Side-chain swaps in a nanobody designed against an HPF/RaiA family protein

The target was an HPF/RaiA family ribosome-associated protein from Microbulbifer.

Target sequence: MKIQVNTDRTIEGNESLEEHTREILERILKHFTEKITRMEVHLGEKRSADHGDIMETHCMLEVRVAGMQPVAVNDSATTLDQAVTGAARKMESMLESEFGRLGR

Starting nanobody, numbered sequentially: QVQLQESGGGLVQAGESLRLSCAASGGTSRIYAMGWFRQAPGKEREFVASIHVRFGKTYAMDFVKGRFTISRDNSKNTLYLQMNSLKPEDTAVYYCAAIVGDVFTRSEESFDYWGQGTQVTVSS

In silico complex, binder last:
């Protein structure tokens, strides 16, 4: 399973950030690792729409499973951990639903 | 409410090009992604291409790769579809659509807002 982590100019990217992000994704999506061929993560910061003095991390998580169209989810939170965790949990729910519909 | 208006459709000869536009208004800050679908007479509406607003990641179906290019002007909230090397089988009504929900797939169910459509007709 290949995991690519991308940051935009609003976030200082480094190996520690990338490794931490990989650890969160692998932990939450562990039950799908045999089916997932690739994960692609995009991280950025912006001011909150609701609280203009608060910065939020935006996470877009794309997952590719062989024989399926790519699926993406979005989440935002005040910390990187929460944004990545939130996106990963949305993806987990999505994959559980898709594989349940396909007859497990 | 997000409102989408397509333009740029018309009648062209096979091998020619068209550029479709989709102007978005009303609550556009909530849009995560925009895309194009098409519907030929008697057929179901099918996904063509999409773009993520924040990160610019694009997706396109294999049948249009190399011929169609999706792009967006963030300052104008306008989505484009450049269609080159058009074929008679590209004849359809083309719809602009937008996603404000958290989940993006390539199916119609992911898209929350739709334009009225613009006709593209490609003669042989």
């Amino acid at each position: 399973m290949k995991i690519q982590v991308n940051t935009d100019r609003t976030i200082e990217g480094n190996e520690s950030l990338e490794e931490h992000t990989r650890e969160i994704l692998e932990r939450i999506l562990k039950h799908f690792t045999e089916k997932i061929t690739r994960m692609e993560v995009h991280l950025g910061e912006k001011r909150s729409a609701d609280h203009g003095d608060i910065m939020e991390t935006h996470c877009m998580l794309e997952v590719r499973v062989a024989g399926m169209q790519p699926v993406a989810v979005n989440d935002s939170a005040t910390t990187l951990d929460q944004a990545v965790t939130g996106a990963a949990r949305k993806m987990e729910s999505m994959l559980e639903s898709e594989f349940g519909r396909l007859g497990r | 409410q997000v409102q989408l208006q397509e333009s740029g459709g018309g009648l062209v000869q096979a091998g020619e090009s068209l550029r479709l536009s989709c102007a978005a208004s009303g609550g556009t800050s909530r849009i995560y992604a925009m895309g194009w679908f098409r519907q030929a007479p008697g057929k179901e509406r099918e996904f063509v291409a999409s773009i993520h607003v924040r990160f610019g990641k694009t997706y396109a179906m294999d049948f249009v790769k190399g011929r169609f290019t999706i792009s967006r002007d963030n300052s104008k909230n306008t989505l484009y579809l450049q269609m080159n090397s058009l074929k008679p089988e590209d004849t359809a009504v083309y719809y602009c659509a937008a996603i404000v929900g958290d989940v993006f797939t390539r199916s119609e169910e992911s898209f929350d807002y739709w334009g009225q459509g613009t006709q593209v007709t490609v003669s042989s």

All structures and effects on binding were computational predictions rather than measurements.

The first mutant carried Y59P, which was predicted to undermine the interaction. In the binder's CDR2, Tyr59 had rested against target Glu62 and hydrogen-bonded to it. The mutant could not be placed reliably, but proline lacks both the aromatic side chain and a backbone NH and may have disturbed the local structure. The starting nanobody remained the working design.

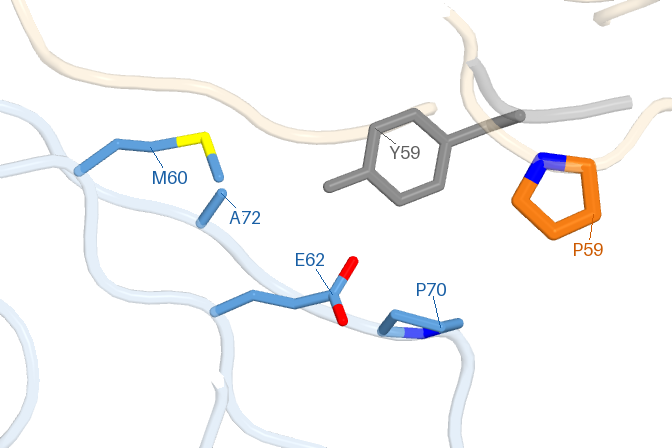
Y59P overlaid on the earlier pose near target Met60, Glu62, Pro70 and Ala72, with the old side chain gray, the new one orange and target residues blue. Each close-up shows one of several predicted models, with close polar atoms joined by dashes; only those that persist from model to model count as bonds in the text.

With F104W in CDR3, the modelled complex seemed more tightly bound. Like phenylalanine, tryptophan lay against target Ala72 and shared a backbone hydrogen bond with it, while binder Tyr59 gained contact with target Pro70. The larger ring may have fitted this surface better. This mutant became the working design.

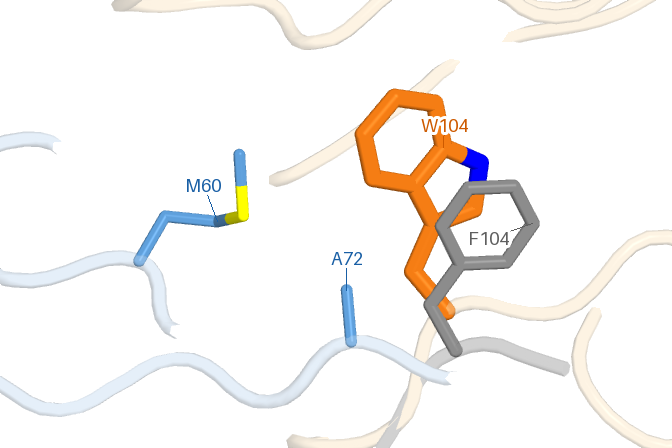
F104W beside target Met60 and Ala72.

F55N + T105P was predicted to be strongly affinity-reducing and was discarded. In CDR2, Phe55 had covered target strand residues His42, Leu43, Gly44, His58 and Met60, and in CDR3, Thr105 had touched target Val71. No dependable binding arrangement emerged, and this mutant alone could not separate the two swaps.

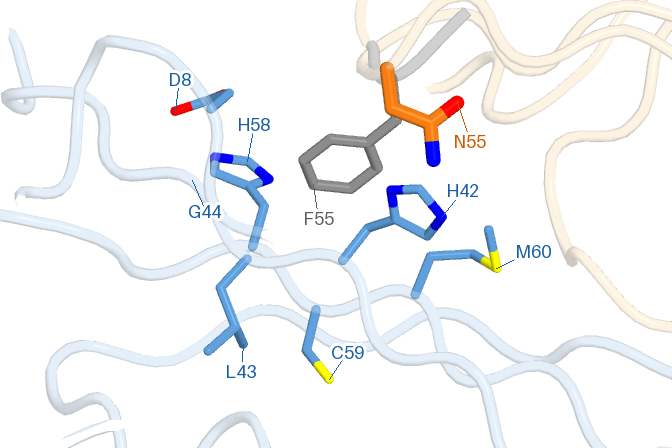
F55N overlaid on the earlier pose near target His42, Leu43, Gly44, His58 and Met60.

Against the target, Y32N + R54E performed better than the working design in the prediction. Asn32 in CDR1 kept tyrosine's contact with target Asn74. In CDR2, Arg54 had formed a salt bridge with target Asp8, hydrogen-bonded to Thr10 and the Glu45 backbone, and touched Gly44 and His58. Glu54 instead lay against target Lys46 and His58 and hydrogen-bonded to the latter. That bond and the nearby lysine may have offset repulsion from Asp8, although neither swap was tested alone. Both were carried forward.

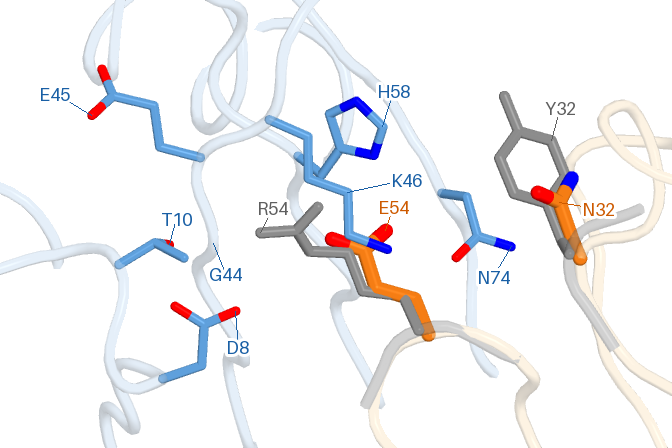
Y32N + R54E with target Asp8, Thr10, Lys46, His58 and Asn74.

Owing to T105P, the modelled complex weakened greatly. Binder Thr105 had contacted target Val71, whereas proline only grazed Ala72. Its ring may also have constrained CDR3 just beside the backbone pairing of Trp104. Threonine was retained.

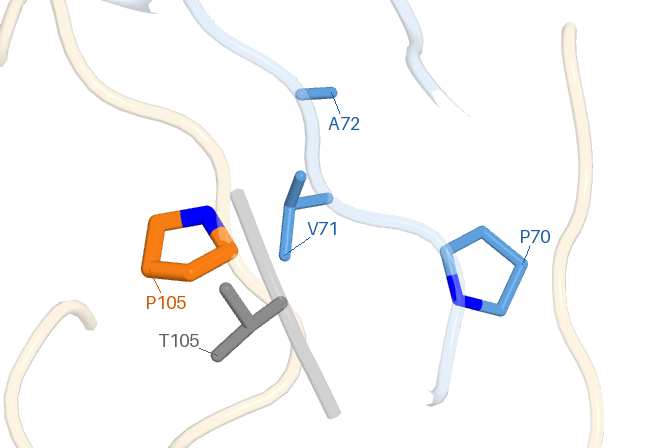
T105P near target Pro70, Val71 and Ala72.

With K57Y in place, predicted binding fell sharply. Lys57 in CDR2 had formed salt bridges with target Glu40 and Glu62 and leaned on Met60, despite the like charge of target Arg64 nearby. The mutant's placement was uncertain, but a neutral ring presumably could not replace that charge pairing. Lysine stayed.

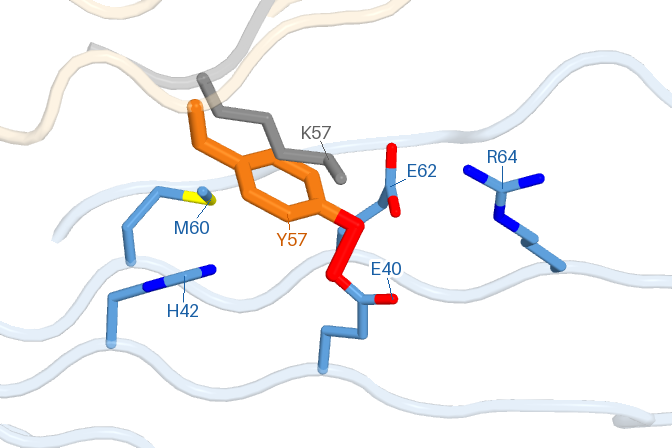
K57Y near target Glu40, Met60, Glu62 and Arg64.

Due to V103M in CDR3, the computed interaction was undermined. Methionine still touched Met94 on a target helix, as valine had, but binder Phe55 lost target His58 and binder Thr105 lost target Val71. The longer side chain may have shifted how the binder sat, and it was not kept.

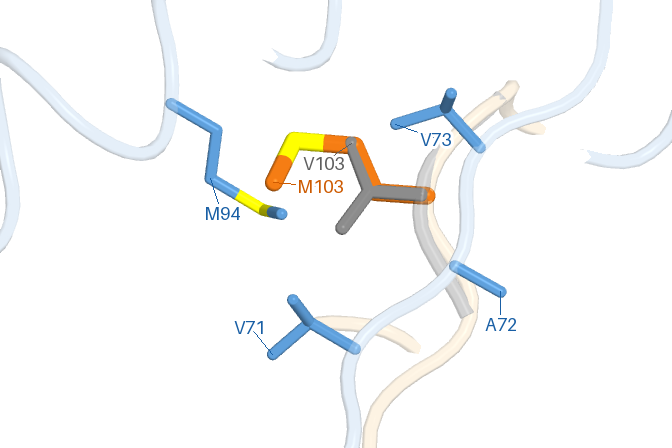
V103M beside target Val71, Val73 and Met94.

With V103P, the predicted complex seemed far more loosely bound. Contact with target Met94 again survived. However, binder Asp102 exchanged its backbone-to-backbone bond with target Asn74 for other hydrogen bonds to that residue and stopped packing against target Lys90, while binder Tyr59 lost target Pro70. Proline probably distorted the pairing of CDR3 with the target strand. Valine remained.

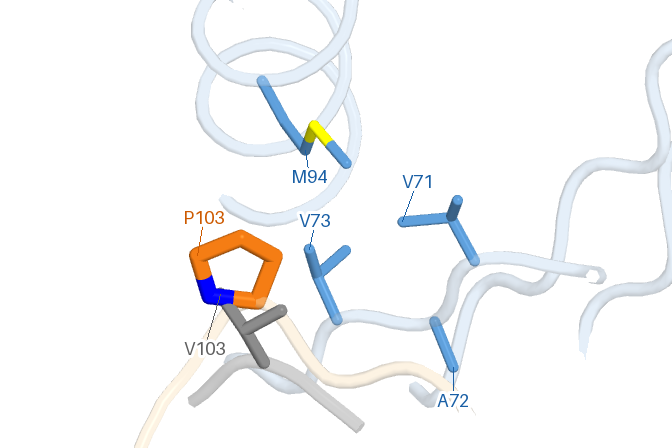
V103P beside target Val71, Val73 and Met94.

F55N + K57A was computed to be strongly affinity-reducing and was dropped. It removed both the binder's aromatic cover over the target patch around His42 and the charge that paired with target Glu40 and Glu62. Either loss could have mattered, and no reliable complex was available to distinguish them.

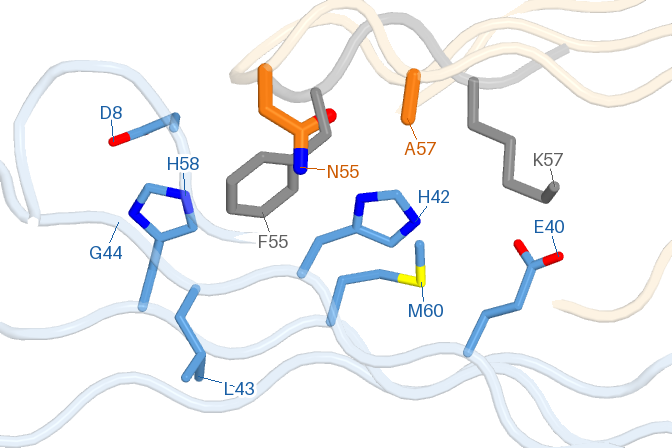
F55N + K57A near target Glu40, His42, His58 and Met60.

The K57R mutant was predicted to perform far worse than the working design and was not adopted. Arginine reproduced lysine's salt bridges to target Glu40 and Glu62, its contact with Met60 and its proximity to Arg64. The contacts did not explain the loss, but positive charge alone was evidently insufficient.

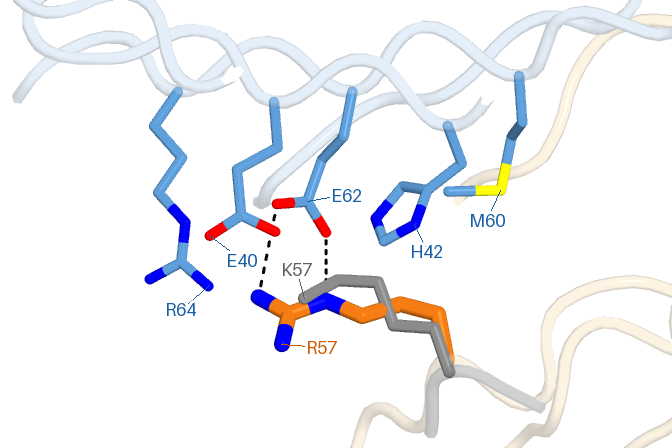
K57R near target Glu40, Met60, Glu62 and Arg64.

Owing to T105E, the complex was expected to weaken markedly. Glutamate gave up threonine's contact with target Val71 for one with Met94 and came close to the negatively charged target Glu98. Binder Tyr59 also parted from target Glu62. Repulsion and the loss of Val71 plausibly contributed, and the swap was rejected.

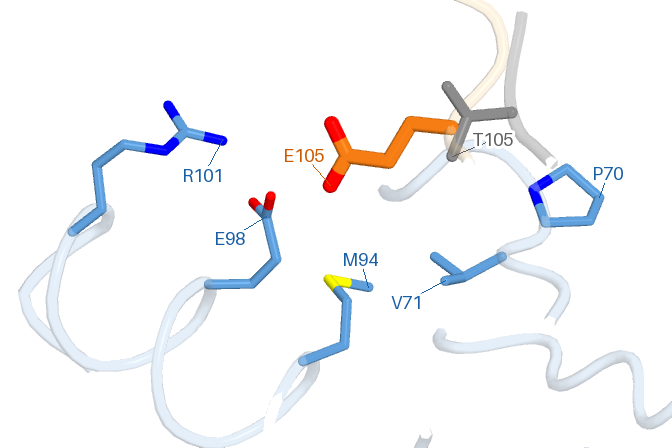
T105E with target Val71, Met94, Glu98 and Arg101.

With F55Y in place, computed binding fell steeply. Tyrosine added only a hydroxyl to binder Phe55, yet the mutant could not be positioned with confidence. The target patch around His42, Gly44 and His58 may have offered that polar group neither room nor a partner. Phenylalanine was kept.

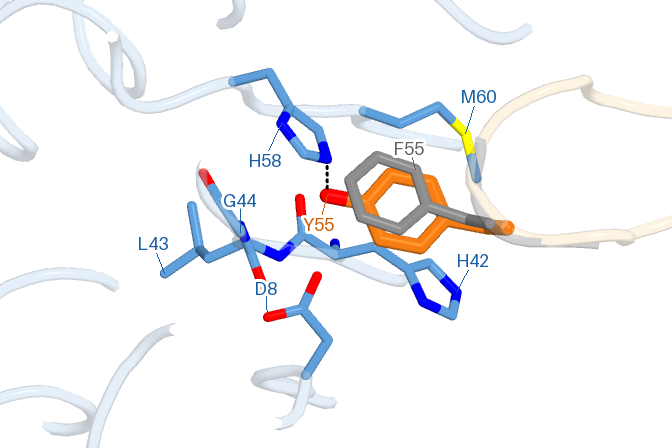
F55Y against target His42, Leu43, Gly44, His58 and Met60.

Due to F55N alone, the predicted interaction was severely undermined, and the working design stood. The binding geometry was again unresolved, but a small polar amide probably could not cover the target strands as phenylalanine had. This swap thus sufficed for a large loss without T105P or K57A.

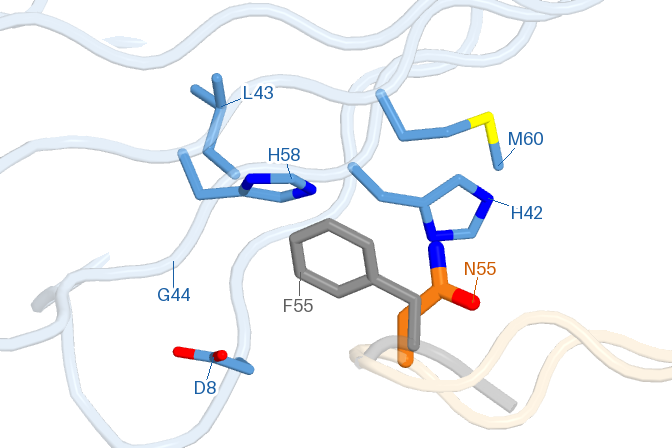
F55N against target His42, Leu43, Gly44, His58 and Met60.

With F55K + K57Y, the modelled complex seemed much more loosely bound and had no trustworthy arrangement. CDR2 still offered an aromatic ring and a lysine, but in reversed positions, suggesting that each had to face its own part of the target. The pair was discarded.

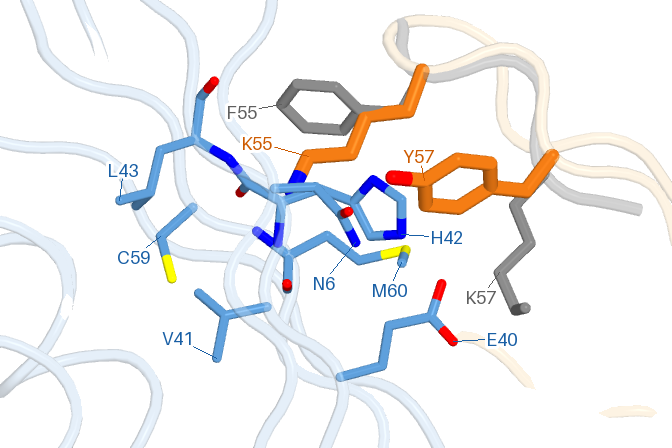
F55K + K57Y overlaid on the earlier pose near target Glu40, His42, Leu43 and Met60.

E54D + Y59H was predicted to be roughly affinity-neutral. The shorter Asp54 kept the hydrogen bond to target His58 without packing against it, gained a salt bridge to Lys46 and no longer sat near Asp8. His59 kept the hydrogen bond to target Glu62 but lost tyrosine's packing against Glu62 and Pro70, while binder Lys57 added packing against target Glu40. Gains and losses may have cancelled, and the working design was unchanged.

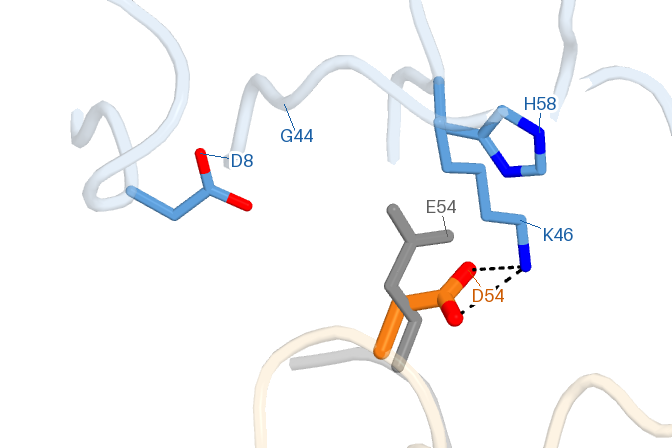
E54D with target Asp8, Gly44, Lys46 and His58.

Against the target, the A33Y mutant was predicted to perform far better than the working design. Ala33 in CDR1 had made no consistent contact, whereas tyrosine brushed target Met60, Ala72 and Asn74. Binder Trp104 now also reached target Pro70 and Val71, although binder Tyr59 lost its hydrogen bond and packing with target Glu62. Since its own contacts were light, the new ring may have acted by filling space and settling Trp104 against the target. This mutant became the working design.

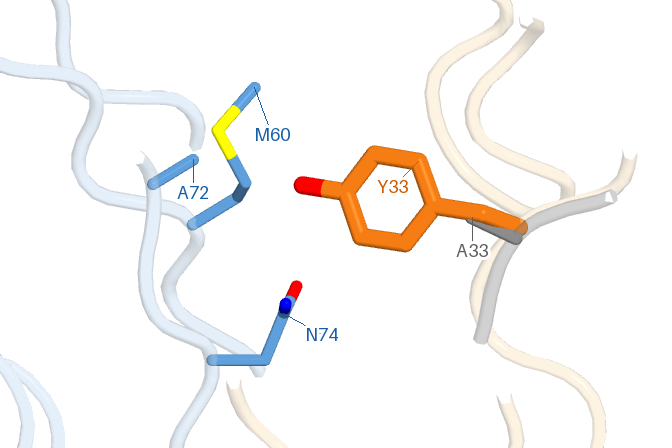
A33Y beside target Met60, Ala72 and Asn74.

Owing to Y33I + W104T, the computed complex weakened substantially. Ile33 made no lasting contact. Thr104 kept the backbone pairing and contact with target Ala72 and added a hydrogen bond to its backbone, but no longer reached Pro70 or Val71. Binder Thr105 also lost Val71, while binder Tyr59 regained target Glu62. The added polar contacts apparently could not replace the two rings, whose separate contributions were not resolved. Neither swap was kept.

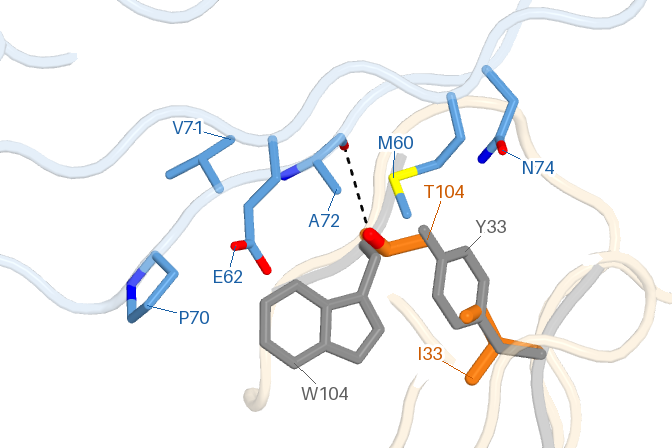
Y33I + W104T with target Met60, Pro70, Val71, Ala72 and Asn74.

With F55L + K57L in place, predicted binding fell heavily. Both leucines touched only target His42, so the broad aromatic contact and the lysine's salt bridges were gone. Binder Glu54 no longer lay near target Asp8 or His58, and binder His52 took up bonding and packing with His58. Hydrophobicity alone seemed inadequate for this pair of positions, and the mutant was dropped.

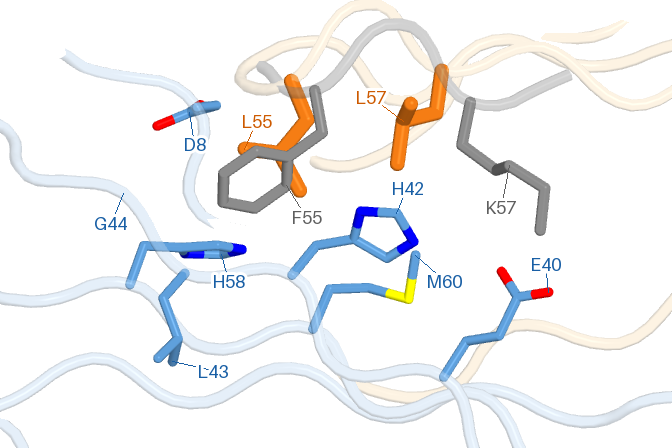
F55L + K57L near target Glu40, His42, His58 and Met60.

The best design overall carried Y32N + A33Y + R54E + F104W. Its interface was modelled with confidence, and it was predicted to bind far better than the starting nanobody.

Final sequence: QVQLQESGGGLVQAGESLRLSCAASGGTSRINYMGWFRQAPGKEREFVASIHVEFGKTYAMDFVKGRFTISRDNSKNTLYLQMNSLKPEDTAVYYCAAIVGDVWTRSEESFDYWGQGTQVTVSS

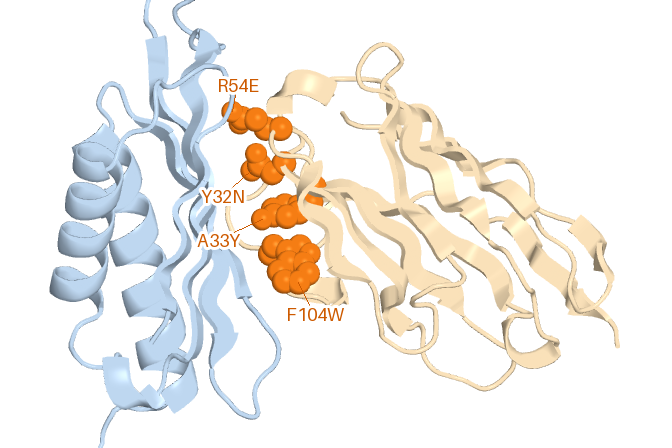
The final complex, with the target pale blue, the binder pale orange and side chains that differ from the start as orange spheres.

Overall, the predictions favored a binder that held the target's strands through CDR2 and CDR3. In CDR2, they favored phenylalanine at 55 over target His42, Leu43, Gly44, His58 and Met60, and lysine at 57 against target Glu40 and Glu62. Even the conservative F55Y and K57R were costly. Binder position 54 accommodated an acidic residue hydrogen-bonded to target His58, and position 59 accommodated histidine as well as tyrosine, although these changes were seen only in paired swaps.

In CDR3, the predictions favored backbone pairing of binder Asp102 and Trp104 with target Asn74 and Ala72, respectively, a compact valine at 103 against target Met94, and threonine at 105 against target Val71. Large aromatic side chains were preferred at 104 and at CDR1 position 33, where tyrosine gave the largest predicted gain. The predictions argued against proline at binder positions 59, 103 and 105, the longer methionine at 103, glutamate at 105 near target Glu98, and every replacement tried for Phe55 or Lys57.